# Shaping a minibinder against an acyl carrier protein

The target is an acyl carrier protein from Actinomycetes, one of a family of small proteins that shuttle growing acyl chains between enzymes. The site is a mostly helical face and its neighboring loops, offering hydrophobic, polar and charged side chains.

Target sequence: MERFGIDELITLLRECAGEDESAALSGGDILDAEFEELGYDSLALFNTVNRIERDYRVRLPDHVVDEARTPRALIRAVSERLAEPA

Starting binder, 92 residues: SIKEELEKLIDSDLSEEEKDKLAREFQEKYYNDPEFREIREKAMQNKRFRRFVEAVKKKYPGVDLSDEKELFRFILKNFPDTMLNIYDRIFN

Structure prediction before any mutation:
Amino acid sequence: MERFGIDELITLLRECAGEDESAALSGGDILDAEFEELGYDSLALFNTVNRIERDYRVRLPDHVVDEARTPRALIRAVSERLAEPA
Amino acid sequence: SIKEELEKLIDSDLSEEEKDKLAREFQEKYYNDPEFREIREKAMQNKRFRRFVEAVKKKYPGVDLSDEKELFRFILKNFPDTMLNIYDRIFN
Repeated sequence: MERFGIDELITLLRECAGEDESAALSGGDILDAEFEELGYDSLALFNTVNRIERDYRVRLPDHVVDEARTPRALIRAVSERLAEPA
Repeated sequence: SIKEELEKLIDSDLSEEEKDKLAREFQEKYYNDPEFREIREKAMQNKRFRRFVEAVKKKYPGVDLSDEKELFRFILKNFPDTMLNIYDRIFN
């Protein structure tokens, strides 16, 4: 079973949003910080969600960008889809 | 095929000029193709895609994306994963 955690999310955020925003990801525990507080806008989140769907072959809810406002919430949403049978 | 051409745009080694060229060539070949027309129609009806377009326009306010052809060319060039995901949702 594939796993999706904070390290995987950080990698995708850096790729989808660029290096300047990566500095916030290096500064400590970010799991409960809102993406907006970390400097990530909705476009970066849509890009990240689209990459997750491609890389992990899952379909996330259409409203996920609105509801998964923190890394913890997004990781939970992805992990729930990965736990489902293929 | 449309899927194969979209997969070319996802190649991470493409320069900005190569992405622009492939996006323009894709549109010249497929803009009026019935499958691509369906992709665009279904995308514009989808709430998540409309939210994505709003986010693109907000991020790039200096780019005129009011024309549908220009909007989809920009998306093909800069966000090909989104286009391929829409294709898969419609045809898979």

Every structure and every effect on binding described here is computed, not measured. Each candidate adds substitutions to the baseline, the best design so far, and is compared with it.

## Helix 4 and the target's Leu43 and Phe46

The first candidate carries R51L and A55P, both in binder helix 4. Arg51 rests on the target's Phe46 and forms a salt bridge with Asp66, while Ala55 sits against Ser42, Leu43 and Phe46. Relative to the baseline, this candidate is predicted to bind worse, and no reliable pose emerges. Leucine cannot form the salt bridge and proline tends to break helices, so either could be responsible.

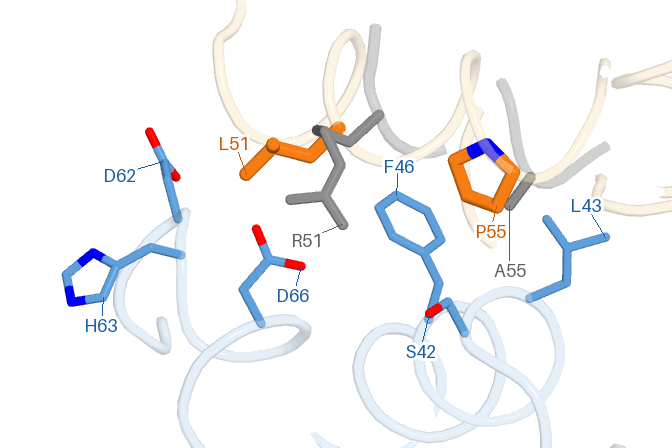
A55P and R51L near the target's Leu43, Phe46 and Asp66, with old side chains in gray, new ones in orange and target residues in blue. Dashes in these pictures mark polar contacts in a single prediction; the text goes by what most predictions agree on, which may be fewer bonds.

Next come K59R and T82S. The binder's Lys59 pairs with the target's Asp41 and touches Leu43; Thr82, in helix 6, hydrogen-bonds to Asn50. When both are modeled, the complex is stabilized, and they enter the baseline. The binder's Arg59 keeps lysine's partners, while Ser82 only grazes Asn50. Arginine's broad charged tip may suit Asp41 better, but the contacts do not explain the gain.

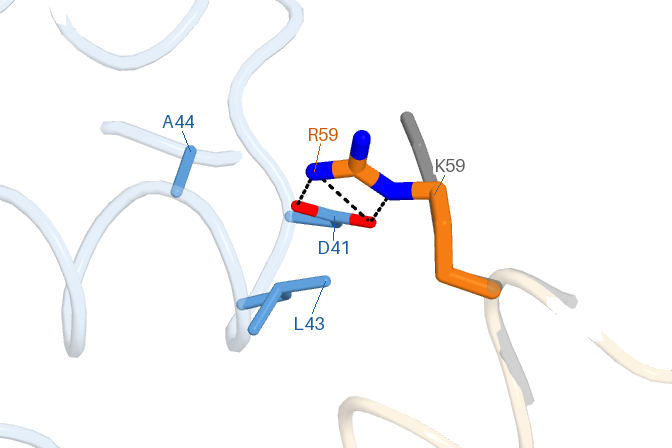
K59R beside the target's Asp41, Leu43 and Ala44.

R48A and Y60F alter the binder's Arg48, which lies on the target's Phe46 and Asp62 and bonds to Asn50 and Glu53, and Tyr60, a loop residue against Leu43. Together they yield a far looser predicted binder, with no dependable pose. Alanine can replace none of arginine's polar contacts, making it the likelier cause.

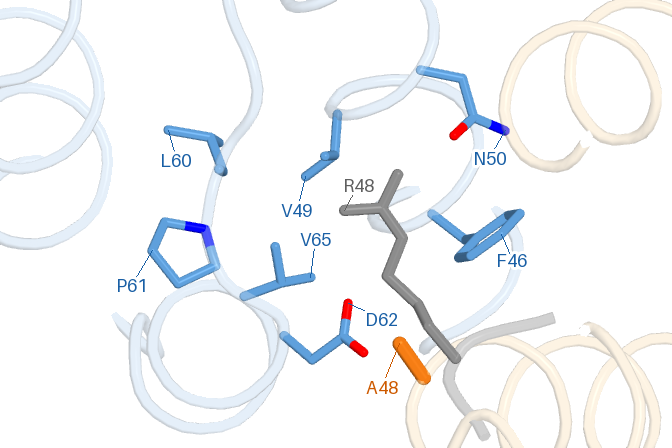
R48A near the target's Phe46, Asn50 and Asp62.

F52Y and V56I change the binder's Phe52, which covers the target's Leu43 and Phe46, and Val56, which just reaches Leu43. This candidate is a comparable predicted hit, so the baseline stays. Tyr52 adds a hydrogen bond to Asn47 and Ile56 settles against Leu43, but the binder's Asp88 loses its salt bridge to Arg54, perhaps cancelling the benefit.

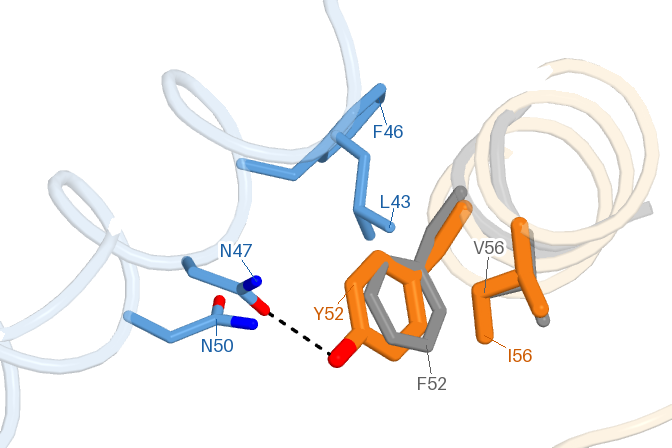
F52Y and V56I with the target's Leu43, Phe46, Asn47 and Asn50.

F52Y returns, again replacing the ring over the target's Leu43 and Phe46, now with I86F at a helix 6 position that has no steady contact. The predicted interaction gains strength, and both substitutions are kept. Tyr52 retains the hydrophobic contacts and both touches and hydrogen-bonds to Asn47, which the binder's Ser82 now bonds to as well. Phe86 only brushes Asn50. Since tyrosine brought no net gain alongside V56I, its partner substitution seems to matter.

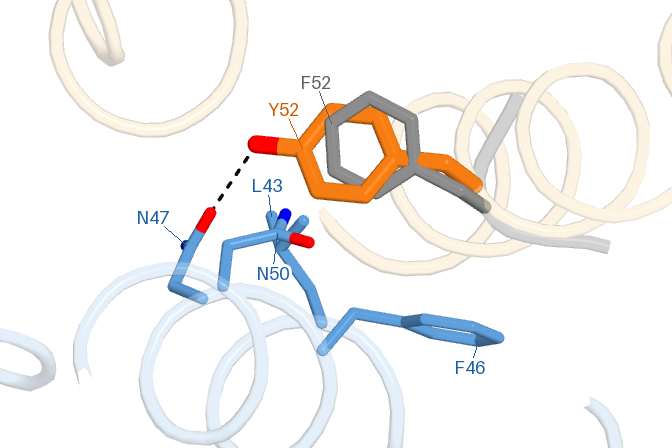
F52Y among the target's Leu43, Phe46, Asn47 and Asn50.

## The polar contacts and the aromatic center

S82T and N85D both fall in binder helix 6. Ser82 hydrogen-bonds to the target's Asn47 and Asn50; Asn85 bonds to the target's Asn50, Glu53 and Arg59 and leans on Arg54. Against the baseline, this candidate loses on predicted affinity. Thr82 barely reaches the asparagines, and Asp85 trades its network for a salt bridge with Arg54. Aspartate's side chain cannot donate hydrogen bonds, and its charge probably sits badly near Glu53.

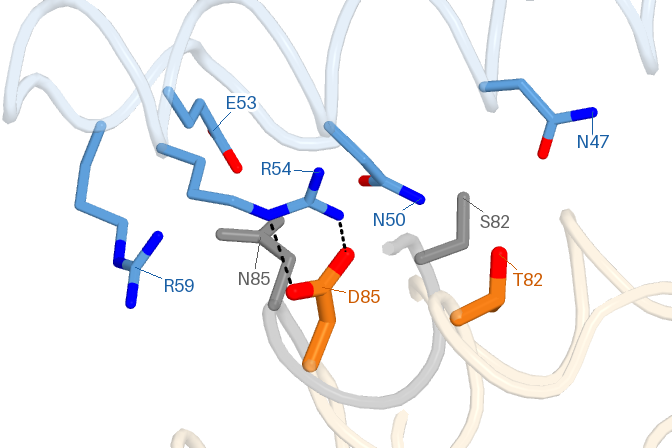
N85D and S82T facing the target's Asn47, Asn50, Glu53, Arg54 and Arg59.

R59Y and Y60F replace the binder's Arg59, paired with the target's Asp41 and touching Leu43, and Tyr60, now barely in reach of Leu43. Relative to the baseline, they are predicted to weaken binding. Both new rings lie against Leu43, and Tyr59 touches Asp41, but the extra packing apparently cannot repay the lost salt bridge.

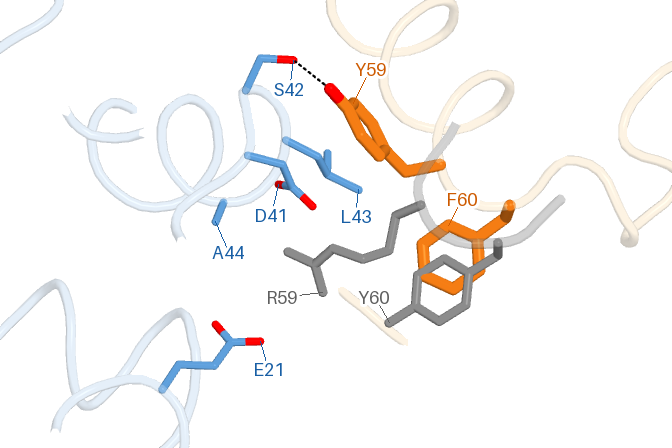
R59Y and Y60F near the target's Asp41, Ser42 and Leu43.

Y52L and N85D change the binder's Tyr52, spanning the target's Leu43, Phe46 and Asn47, and Asn85, with its bonds to the target's Asn50, Glu53 and Arg59. In the model, the complex is greatly destabilized. Leu52 reaches only Phe46, and Asp85 hardly meets Arg54. Loosening both binder helices at once likely explains the size of the drop.

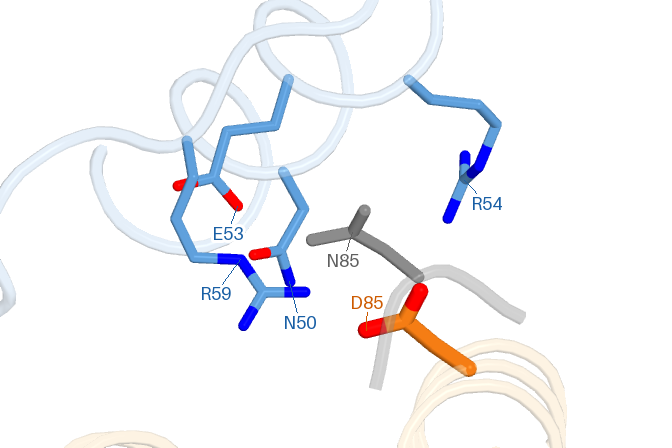
N85D with the target's Asn50, Glu53, Arg54 and Arg59.

S82T and L84E act on the binder's Ser82, bonded to the target's Asn47 and Asn50, and Leu84, which rests on Arg54. They yield a looser predicted binder. Glu84 forms a salt bridge with Arg54, but Thr82 keeps only the Asn50 bond, and neighboring packing thins. Threonine's extra methyl may fit poorly here, and an exposed salt bridge often adds little.

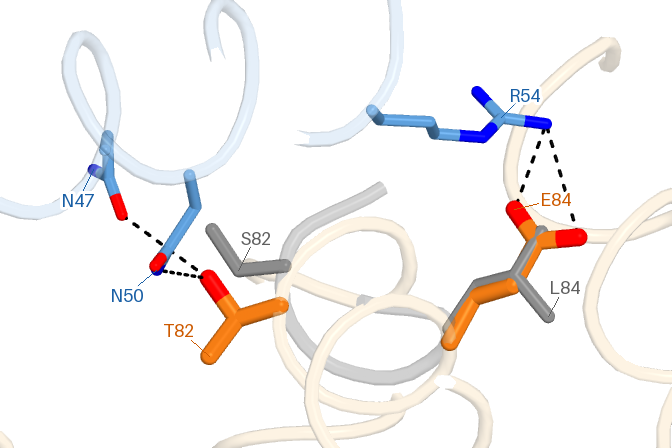
S82T and L84E opposite the target's Asn47, Asn50 and Arg54.

Another candidate combines Y52W, at the binder ring over the target's Leu43, Phe46 and Asn47, with L84I, at the leucine on Arg54. It is a weaker predicted hit than the baseline. Trp52 still covers Leu43 and Phe46 and bonds to Asn47, and Ile84 still meets Arg54. Some packing against the target's asparagines disappears, hinting at a poorer fit, though the contacts say little more.

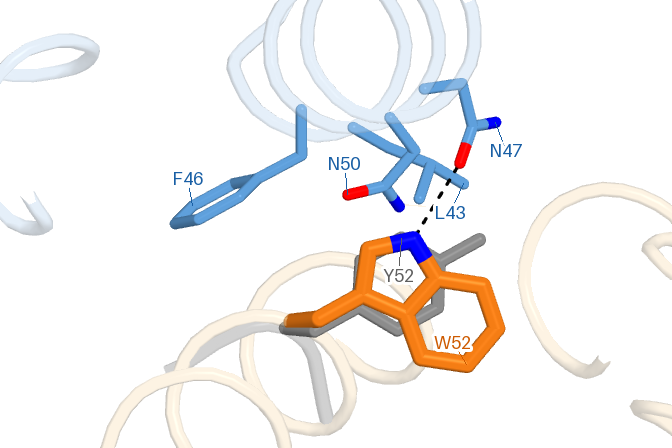
Y52W against the target's Leu43, Phe46, Asn47 and Asn50.

Y52L and F79L swap out the binder's Tyr52 and the loop residue Phe79. Both touch the target's Leu43 and Asn47, and Tyr52 also covers Phe46. The predicted interaction loses a great deal of strength. Leu52 keeps only Phe46, Leu79 only Leu43, and the binder's Ser82 lets go of Asn47. Leucines seem too short to bridge the hydrophobic patch and its polar border.

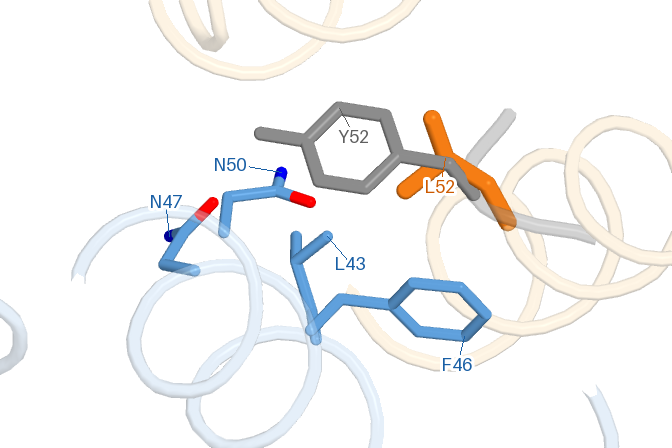
Y52L with the target's Leu43, Phe46, Asn47 and Asn50.

A55L and F79Y enlarge the binder's Ala55, against the target's Ser42, Leu43 and Phe46, and Phe79, against Leu43 and Asn47. This candidate wins on predicted affinity and becomes the baseline. Both positions keep their partners, and the binder's Phe86 now reaches Phe46, although the binder's Arg51 slips off it. Leucine plausibly fills space that alanine left open.

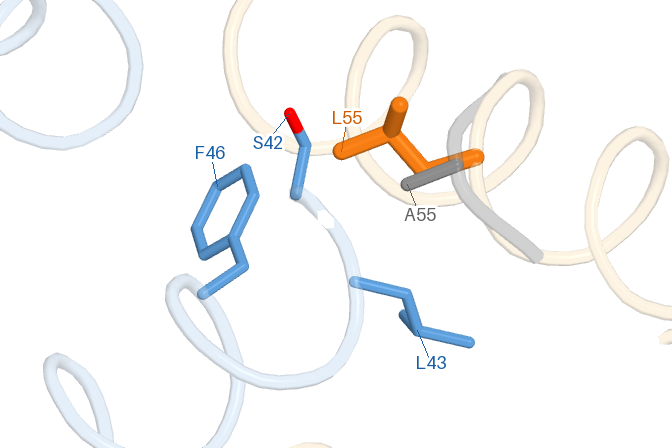
A55L beside the target's Ser42, Leu43 and Phe46.

## The rim and its links to the center

I10Y and E16K lie in binder helices 1 and 2. Ile10 grazes the target's Arg54, and Glu16 has no steady contact. Relative to the baseline, this candidate is expected to bind worse. Tyr10 lies against Arg54 and Lys16 stays clear of the target, so the contacts leave the loss unexplained.

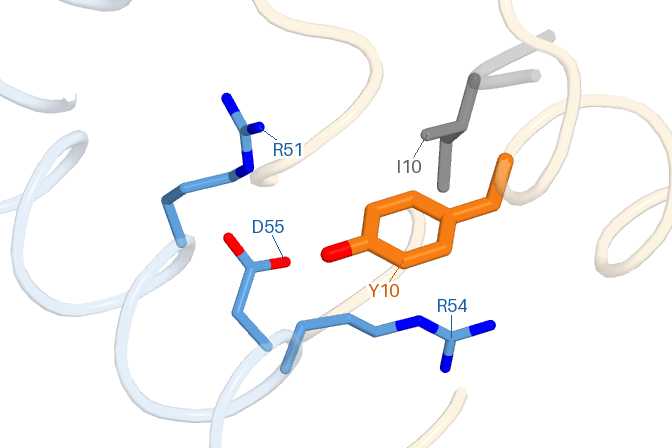
I10Y near the target's Arg51, Arg54 and Asp55, with the old binder laid onto the new pose.

R59M and N85W replace the binder's Arg59, which meets the target's Asp41 and Leu43, and Asn85, bonded to the target's Asn50, Glu53 and Arg59. When they are modeled, the complex is severely destabilized and has no trustworthy pose. Methionine lacks the charge for Asp41, and tryptophan is probably too bulky for asparagine's polar niche.

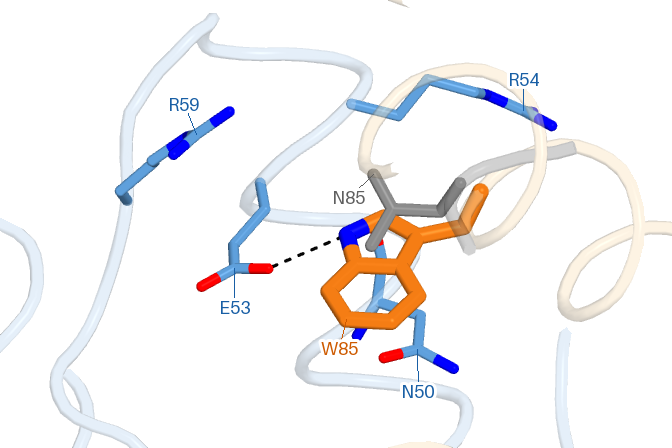
N85W by the target's Asn50, Glu53, Arg54 and Arg59.

D11R and Y79F change two binder loop residues: Asp11, with no steady contact, and Tyr79, on the target's Leu43 and Asn47. They yield a binder predicted to match the baseline, and are not kept. Arg11 makes no lasting contact, and Phe79 touches the same residues as tyrosine. The hydroxyl therefore looks dispensable, suggesting that A55L drove the gain it shared with F79Y.

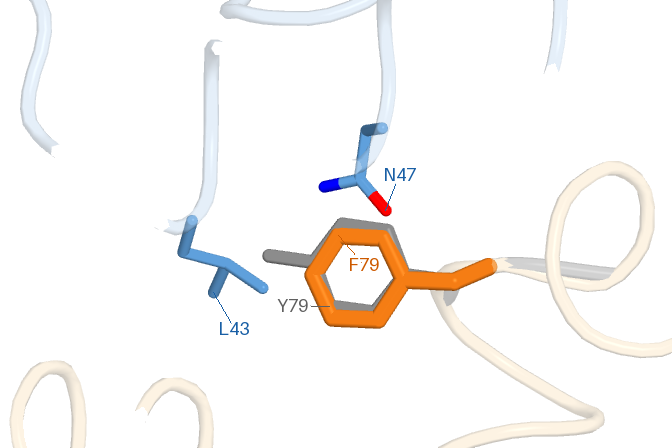
Y79F against the target's Leu43 and Asn47.

R59F and N85K revisit the binder's salt bridge to the target's Asp41 and its hydrogen bonds around Asn50 and Glu53. This is a far weaker predicted hit, without a reliable pose. Phenylalanine cannot pair with Asp41, and lysine would bring positive charge near the target's Arg54 and Arg59. Either may contribute.

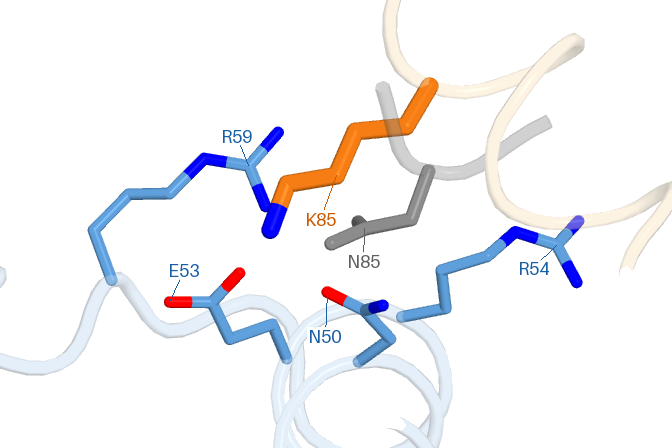
N85K near the target's Asn50, Glu53, Arg54 and Arg59, with the variant laid onto the earlier design's pose.

L55F and F86P alter the binder's Leu55, on the target's Ser42, Leu43 and Phe46, and Phe86, also on Phe46. The predicted interaction weakens sharply. Phe55 keeps leucine's partners, but Pro86 touches Arg54 instead of Phe46, and the binder's Ser82 loses both asparagines. Proline probably distorts helix 6, though crowding by Phe55 cannot be excluded.

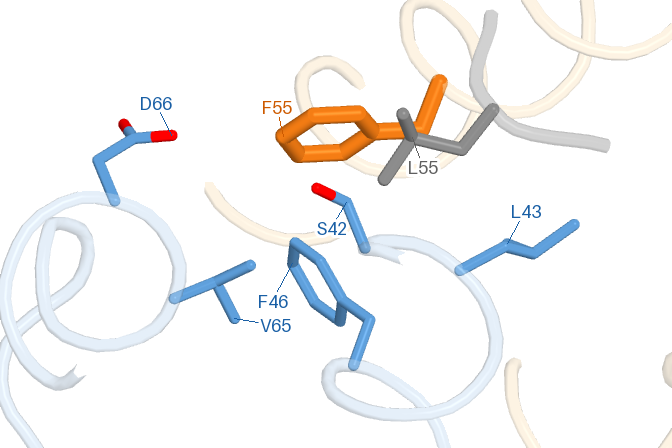
L55F with the target's Ser42, Leu43, Phe46, Val65 and Asp66.

## The interface as a whole

The best design carries F52Y, A55L, K59R, F79Y, T82S and I86F. It is predicted to bind far better than the starting binder, with a confidently modeled interface.

Final sequence: SIKEELEKLIDSDLSEEEKDKLAREFQEKYYNDPEFREIREKAMQNKRFRRYVELVKKRYPGVDLSDEKELFRFILKNYPDSMLNFYDRIFN

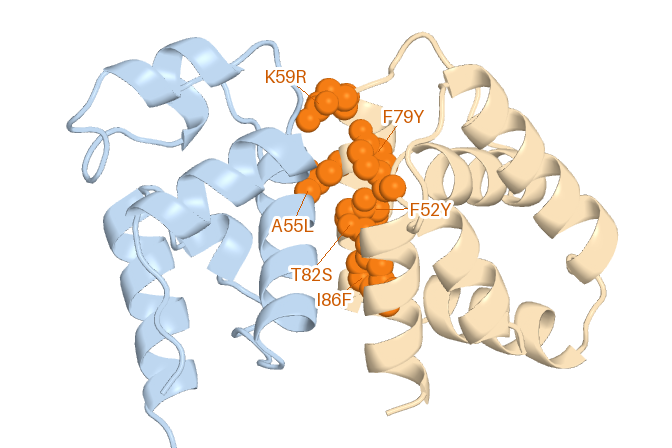
The whole final complex, with the target in pale blue, the binder in pale orange and side chains that differ from the start as orange spheres.

The predictions favor covering the target's Leu43 and Phe46 with tyrosine at binder position 52, leucine at 55 and aromatic rings at 79 and 86. The target's Asn47 and Asn50 call for well-placed hydrogen bonds, supplied by Tyr52, the small Ser82 and the neutral Asn85. Around that center, binder arginines at 48, 51, 59 and 89 meet the target's Asp41, Glu53, Asp62 and Asp66, while the binder's Leu84 and Asp88 engage Arg54.

Because substitutions come in pairs, individual blame remains uncertain. Still, the predictions argue against prolines in the contact helices, leucine in place of the central rings, uncharged replacements for the binder's Arg48, Arg51 or Arg59, and charge or bulk at position 85.